Designing a nanobody against a bacterial anti-sigma factor

A tyrosine flanked by two glutamates marks the site on our target, a bacterial anti-sigma factor. It sits on a strand, near a helix that carries several more acidic residues. Our binder is a nanobody with three binding loops, CDR1, CDR2 and CDR3. All structures and outcomes here come from computation, so every comparison is a prediction rather than a measurement.

Target sequence: MVQQNSEEIRLRLPAMHEYGSIARVAAASLAIRLEFSFREVEDLRLAVDEAMIALLGREPAGGHLTARYRLLAGALGFEAVVDFEDGRRAPSEESAERFALLVDGLVDEYEVEAGSNRISLMKTHRTD

Starting nanobody: QVQLVESGGGLVQAEGSLRLSCLVSGDISSRVGMGWYRQAPGKQREFVARIGIFGDTEYADSVRGRFTISKDNSKKTLYLQMGSLQPEDTAVYYCRLIVGDRYWGQGTQVTVSS

Modelled complex:
Amino acid sequence: MVQQNSEEIRLRLPAMHEYGSIARVAAASLAIRLEFSFREVEDLRLAVDEAMIALLGREPAGGHLTARYRLLAGALGFEAVVDFEDGRRAPSEESAERFALLVDGLVDEYEVEAGSNRISLMKTHRTD
Amino acid sequence: QVQLVESGGGLVQAEGSLRLSCLVSGDISSRVGMGWYRQAPGKQREFVARIGIFGDTEYADSVRGRFTISKDNSKKTLYLQMGSLQPEDTAVYYCRLIVGDRYWGQGTQVTVSS
């Protein structure tokens, strides 16, 4: 039943750096409810933080970021999509490369493309 | 070091079919989004299809309904099933990992004769 009825939670945030931590806290909370190990939760937190840094940067802009959390069988998926009012595109090439360097190996799957306004990642929970 | 090797290209008649494969090898710890691009002679490289980490697919309008992208994570292989091929589909087809802009295959030629 859990696999057939995977749940989705969405957060809509102002597209501003100071709100990025809310996405991290939500990810950690959901992972804890799915009984991820301490290390799995920490890896996920770091990856979500890096995603928010890559998408939001430090310059304020109008617009919104939508964070989507997918509760999957044995995994938690995260996707962030930003829509800047001024038409700015994120991440930059440099930010996309930085994200990949820092996150590879922390999560099981990820996708990052410069200018796409989107980052996706998935952490698998090991139950042994 | 990551390497992508495309195969399955060739010469085919219009309305024919081909299946492209892309084998991913090397040192990347996570699985990543993957896609197909193509470049016809004298034209810019263009998007064809992608498959995201959640399995959702996206296609260029010019191939929607005719091409199907899929992957087999256990074989580390990306596929592109191309049907109803037309001469305008003639191009070098490249696979790509959607991780910045660093990881591209060498390409495989697809030629569709009228």

Residues are numbered sequentially along each chain, not by an antibody scheme, which makes that tyrosine the target's Y110. Mutations are always in the binder. Each mutant is built on and compared with the working design, the best one so far.

1. What happens with S30L in CDR1 and V99L in CDR3? Result: the modelled interaction gets much weaker. S30 hydrogen-bonds to the target's D104 and the backbone of G105 and V107, and both S30 and V99 rest against target Y110. Leucine adds bulk and has no hydroxyl, but the mutant has no reliable predicted placement, so neither mutation can be singled out.

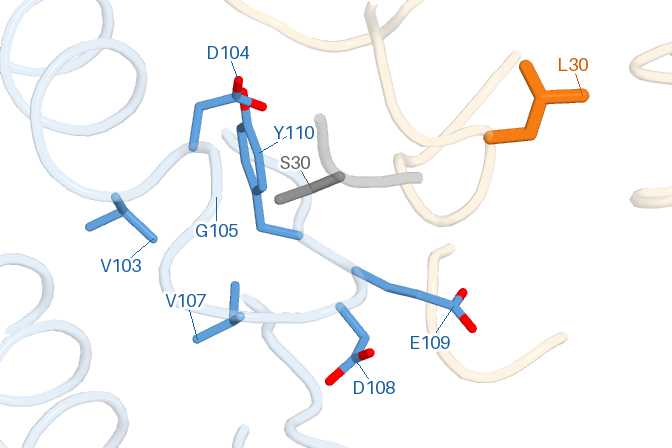
S30L near target D104, G105, V107 and Y110, with the mutant laid onto the earlier pose (old side chain gray, new one orange, target residues blue). The close-ups each come from a single predicted structure, whose polar contacts are dashed; the description keeps to bonds found in a majority of the models.

2. How does G100L in CDR3 fare? Result: it weakens the modelled interaction. The glycine makes a backbone hydrogen bond with the target's V112, whereas leucine loses that bond and leans on E97 in the target's helix. A side chain here probably interferes with the close approach of the two backbones.

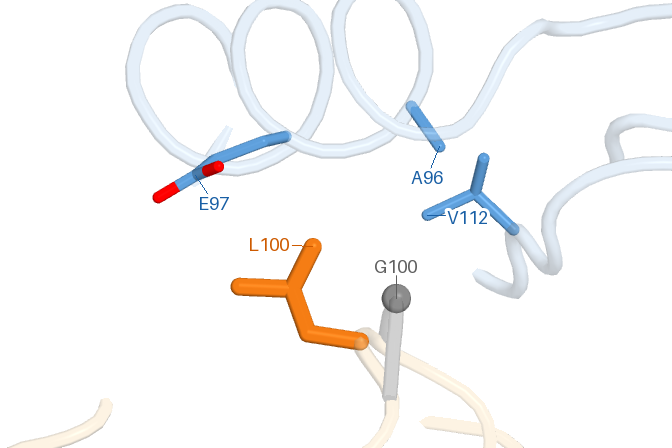
G100L with target A96, E97 and V112.

3. What about I98V and D101F, both in CDR3? Result: the modelled interaction is essentially unchanged. V98 keeps isoleucine's packing against target E111 and E113 and its backbone bond to V112. F101 replaces a negative charge near target E93 with a ring against E97 and A100. These changes sound helpful, yet the pair brings no net gain, and we keep the starting design.

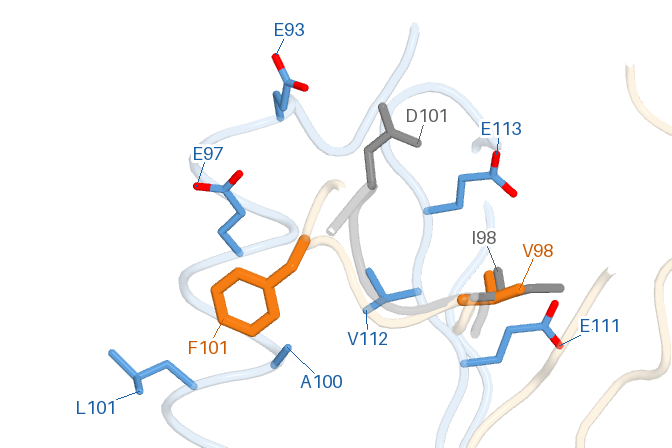
I98V and D101F with target E93, E97, A100, E111, V112 and E113.

4. Suppose CDR3 takes I98G and G100T instead? Result: a weaker modelled interaction. G98 still bonds to the target's V112 backbone but no longer packs against E111 and E113. T100, like leucine before it, trades its V112 bond for contact with E97. Either loss could matter, and a new contact between binder V99 and target A100 does not compensate.

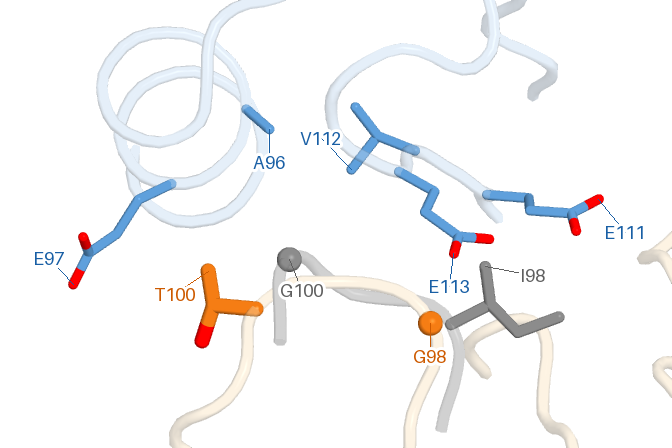
I98G and G100T with target E97, E111, V112 and E113.

5. What follows from G55M in CDR2 and D101S in CDR3? Result: the modelled interaction gets stronger, and this becomes the working design. Position 55 has no lasting target contact before or after. S101 hydrogen-bonds to the target's E93, where aspartate put like charges together, and binder R102 gains a salt bridge to target E97. The visible changes are in CDR3, but the two mutations are not tested apart.

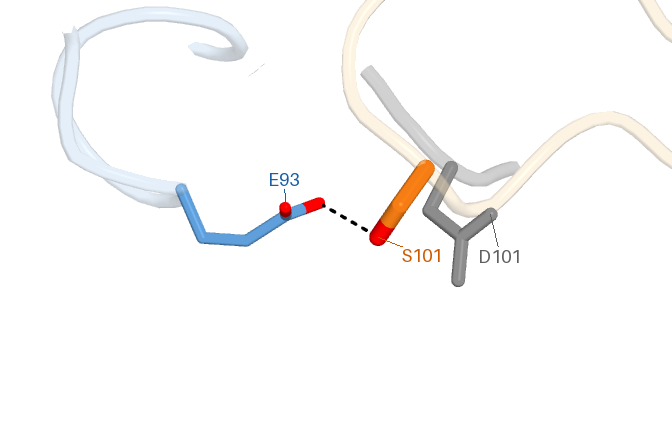
D101S with target E93.

6. How does the design respond to R31K in CDR1 and F54I in CDR2? Result: the modelled interaction weakens sharply. R31 pairs its backbone with target D108 and Y110 and forms a salt bridge with E109, while F54 lies against target R70, G77 and M122. Lysine keeps the charge and isoleucine stays hydrophobic, but both change shape. No dependable pose emerges to show which matters.

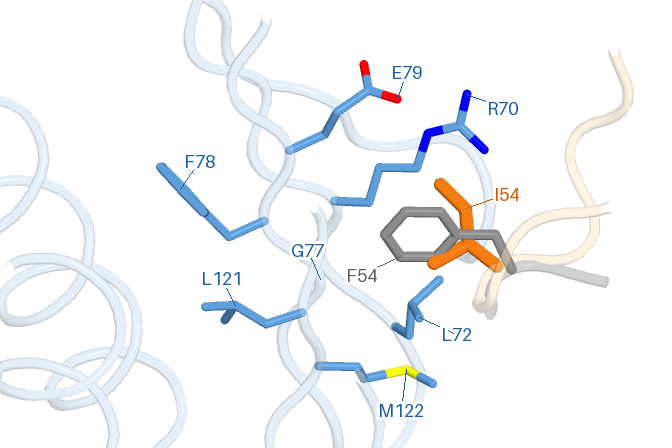
F54I with target R70, G77 and M122.

7. And F54V alone? Result: the modelled interaction is much weaker. Valine still reaches target R70 and G77 and adds F78, S120 and a backbone bond to R70, but it gives up M122. Binder S30 also loses a hydrogen bond to target D104. A small branched side chain seems a poor substitute for the broad ring.

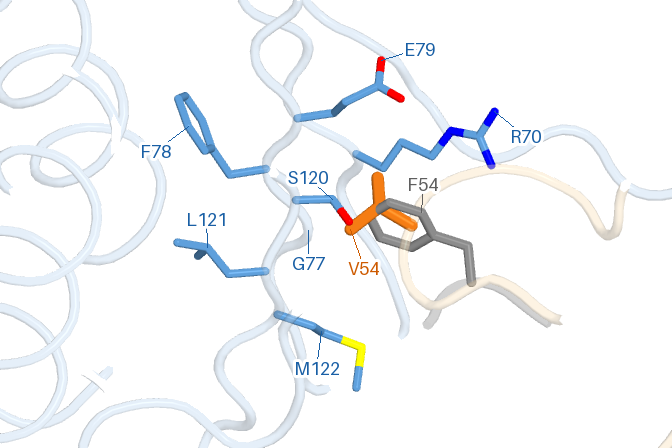
F54V with target R70, G77, F78, S120 and M122.

8. What do G33P in CDR1 and I53V in CDR2 do together? Result: they greatly weaken the modelled interaction. G33 shares a backbone hydrogen bond with target Y110, and I53 nestles among target E109, Y110, S120 and L121. Proline lacks a backbone NH and restricts the chain, while valine shortens the hydrophobic contact. Both are plausible causes, but the mutant's placement is too uncertain to judge.

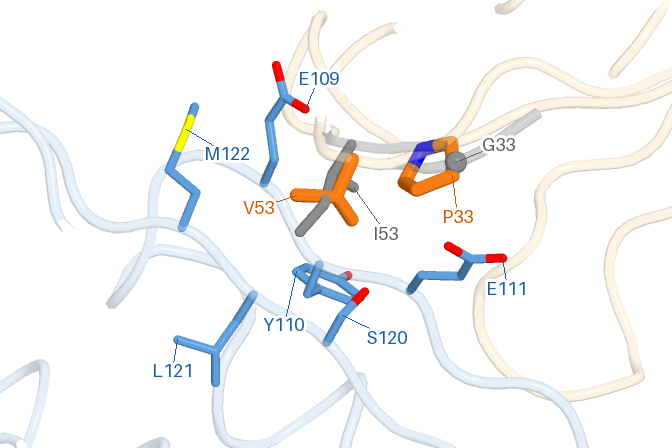
G33P and I53V with target E109, Y110, S120 and L121.

9. Where do I53M in CDR2 and R102T in CDR3 lead? Result: to a far weaker modelled interaction. M53 keeps isoleucine's partners and adds target E111, but T102 abandons the salt bridge to target E97. The pose shifts, and binder S29 and S30 lose their bonds to target D104. A new salt bridge from binder D56 to target R68 does not make up the difference.

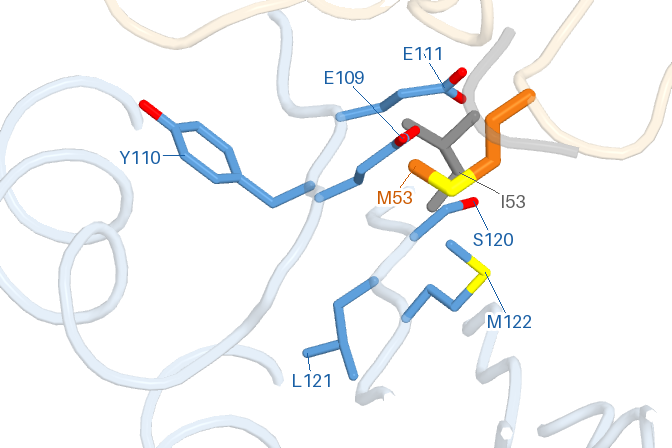
I53M with target E109, Y110, E111, S120 and L121.

10. What if I53V is paired with G100W in CDR3? Result: the modelled interaction gets much weaker. V53 adds target E111 and M122 to its neighbours, but W100 only grazes target A100, and binder positions 99 and 100 both lose their backbone bonds to target V112. This fits the idea that position 100 has little room, although valine may share the cost.

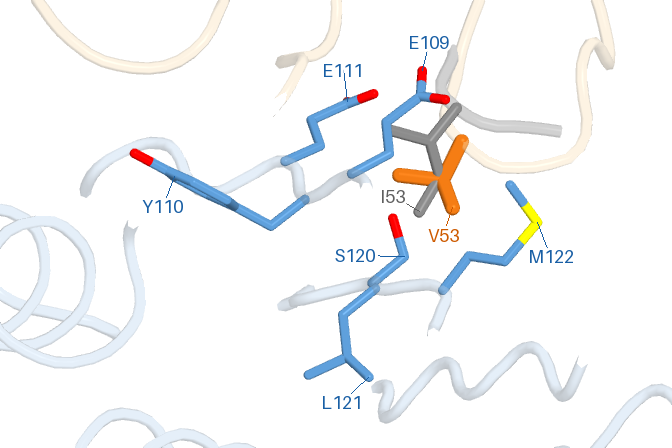
I53V with target E109, Y110, E111, S120, L121 and M122.

11. What comes of I28L in CDR1? Result: the modelled interaction strengthens, and the working design takes on L28. Either side chain only brushes target D104 and Y110, but the loop's contacts reorganize. Binder S29 and S30 release D104, while R31 gains a salt bridge to it and hydrogen bonds to the backbone of D104 and V107. The benefit appears indirect, with arginine better placed against the helix.

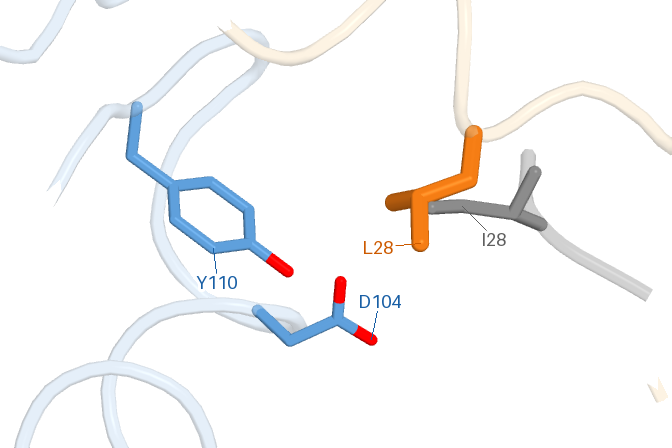
I28L with target D104 and Y110, the old binder laid onto the new pose.

12. How about S30G in CDR1 with G52F in CDR2? Result: a large drop in the modelled interaction. S30 now has only a faint contact with target E109, which glycine loses. F52 presses against target E111 and R118, and binder R50 switches its salt bridge from E111 to E113. The ring may be crowding out a useful charge pair.

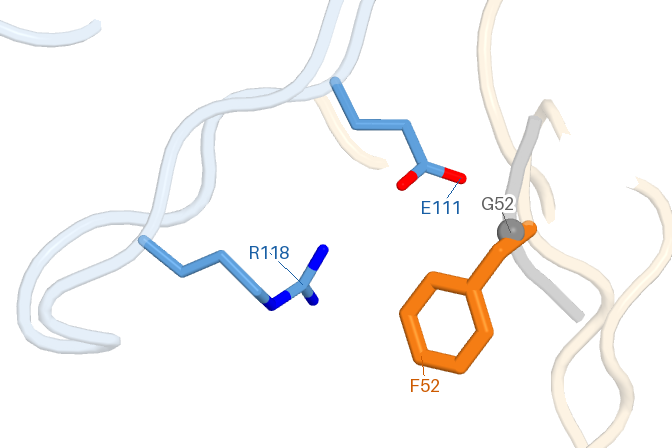
G52F with target E111 and R118.

13. What does F54V do with L28 in place? Result: the modelled interaction is again much weaker. Valine makes a backbone bond to target R70 and packs only against M122, while binder R31 loses hydrogen bonds to the target backbone at D104, V107 and D108. The same cost in two backgrounds suggests that the ring helps seat the whole binder.

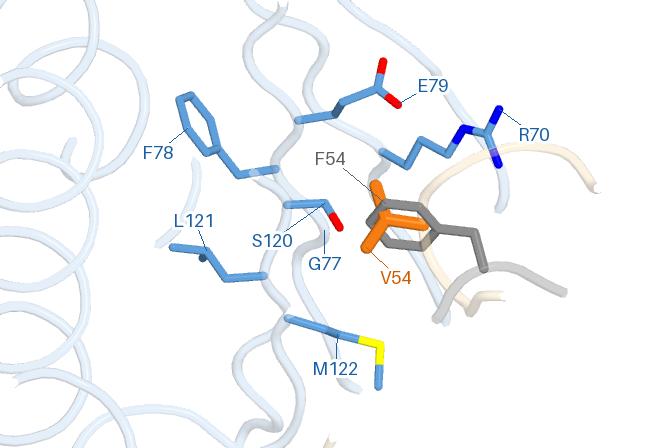
F54V with target R70, G77 and M122.

14. What happens next door, with I53F? Result: the modelled interaction becomes far weaker. Phenylalanine keeps target E109, S120 and L121 but exchanges Y110 for M122. Binder R31 loses its hold on target D104 and V107, and S29 and S30 return to D104. Position 53 seems to need a particular shape as well as hydrophobicity.

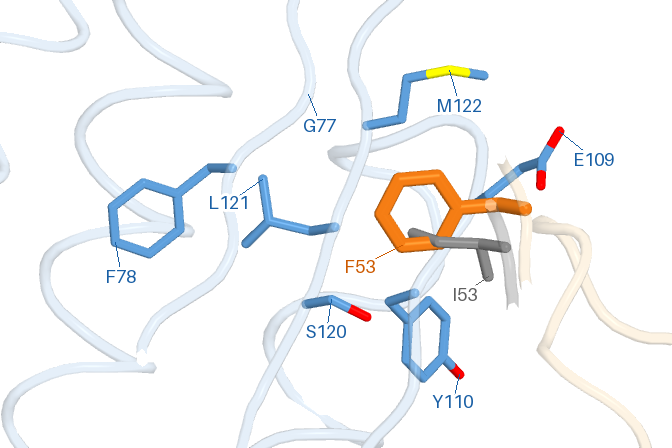
I53F with target E109, Y110, S120, L121 and M122.

15. What is the effect of one added methyl group, G33A in CDR1? Result: the modelled interaction gets weaker. In the working design, G33 lies only lightly against target Y110 and E111. Alanine makes a backbone bond with Y110 and packs against E111, but binder R31 loses its links to target D104 and V107. The local gain apparently costs the loop its better arrangement.

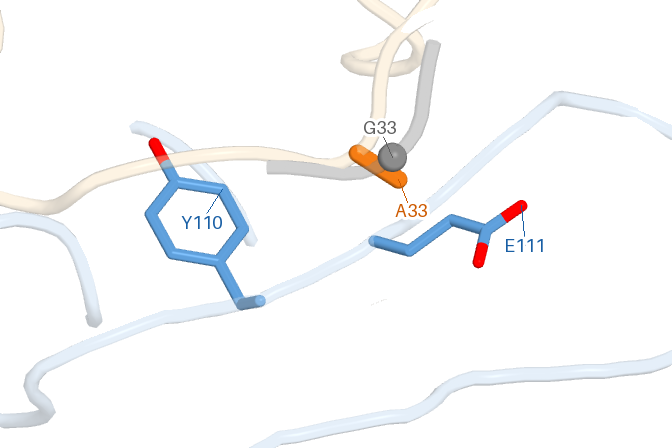
G33A with target Y110 and E111.

16. What about S30G in CDR1 with S101D in CDR3? Result: the modelled interaction holds about level, and the working design stays. Position 30 just skims target E109 either way. D101 gives up serine's hydrogen bonds to target E93 and E97 and sits near E93's like charge, with no evident penalty. That cautions against crediting serine alone in mutant 5, and makes G52F the likelier cause in mutant 12.

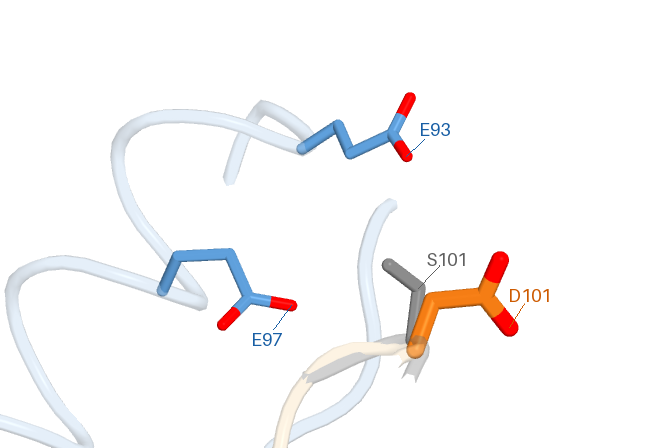
S101D with target E93 and E97.

17. How do I53L and F54M in CDR2 fare together? Result: they leave the modelled interaction much weaker. L53 touches the same target residues as isoleucine, while M54 keeps M122 but swaps R70 and G77 for L72. Binder R31 also loses bonds to the backbone of target V107 and D108. The missing ring is a reasonable suspect, though leucine is not cleared.

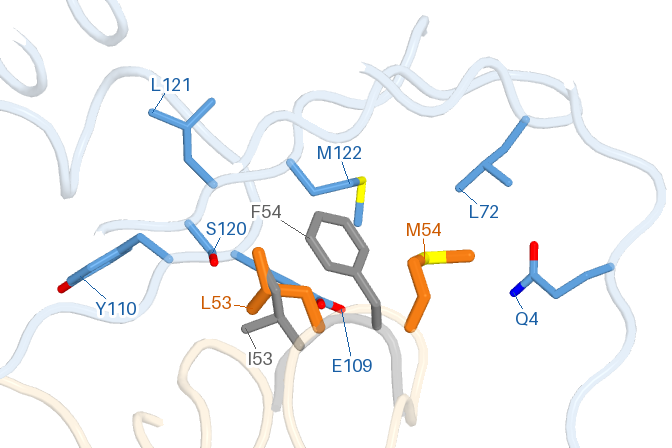
I53L and F54M with target L72, E109, Y110, S120, L121 and M122.

18. What do I98N and S101D in CDR3 give? Result: a stronger modelled interaction, and both mutations enter the working design. N98 preserves the packing against target E111 and E113 and the backbone bond to V112, and its amide adds a hydrogen bond to E111. D101 keeps a backbone bond to target E97 but faces E93's charge. Mutant 16 hints that asparagine supplies the gain, though it is never tested alone.

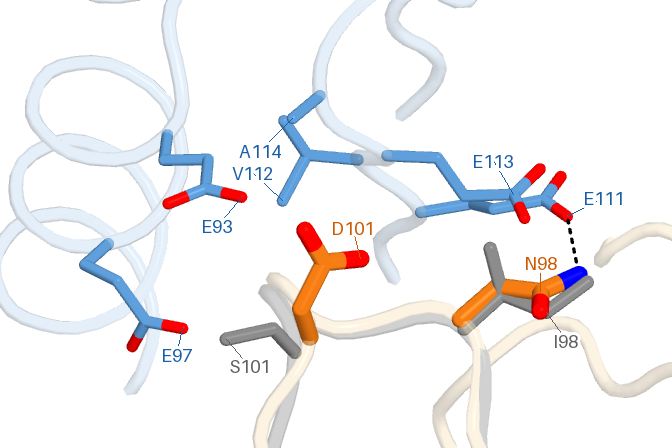
I98N and S101D with target E93, E97, E111, V112 and E113.

Mutant 18 is the best design overall, with a confidently predicted interface and a much stronger modelled interaction than at the start. It carries I28L, G55M and I98N, with position 101 back at its original aspartate.

Final nanobody: QVQLVESGGGLVQAEGSLRLSCLVSGDLSSRVGMGWYRQAPGKQREFVARIGIFMDTEYADSVRGRFTISKDNSKKTLYLQMGSLQPEDTAVYYCRLNVGDRYWGQGTQVTVSS

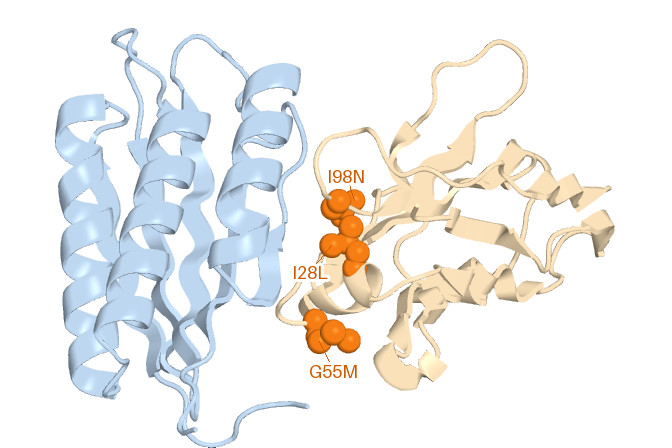
The final complex, with the target pale blue, the binder pale orange and side chains that differ from the start as orange spheres.

What does this target want from a binder? The predictions favor backbone pairing along its strand, with binder R31 against Y110 and positions 98 to 100 against V112, while V32 and V99 pack against the tyrosine. They favor a hydrophobic pair of specific shapes in CDR2: branched I53 against target E109, Y110, S120 and L121, and aromatic F54 against R70, G77 and M122.

Around this core, the best model meets the target's acids with arginines: binder R31 with D104, R50 with E111, R96 with E113 and R102 with E97. Leucine at 28 seems to help place R31, and a polar amide at 98 appears to suit target E111. Position 101 is more forgiving.

The predictions argue against replacing I53 or F54, adding side chains at G33 or G100, and probably bulk at G52. They also warn against judging a mutation by its new contacts alone, since a local gain often comes with lost bonds in another loop.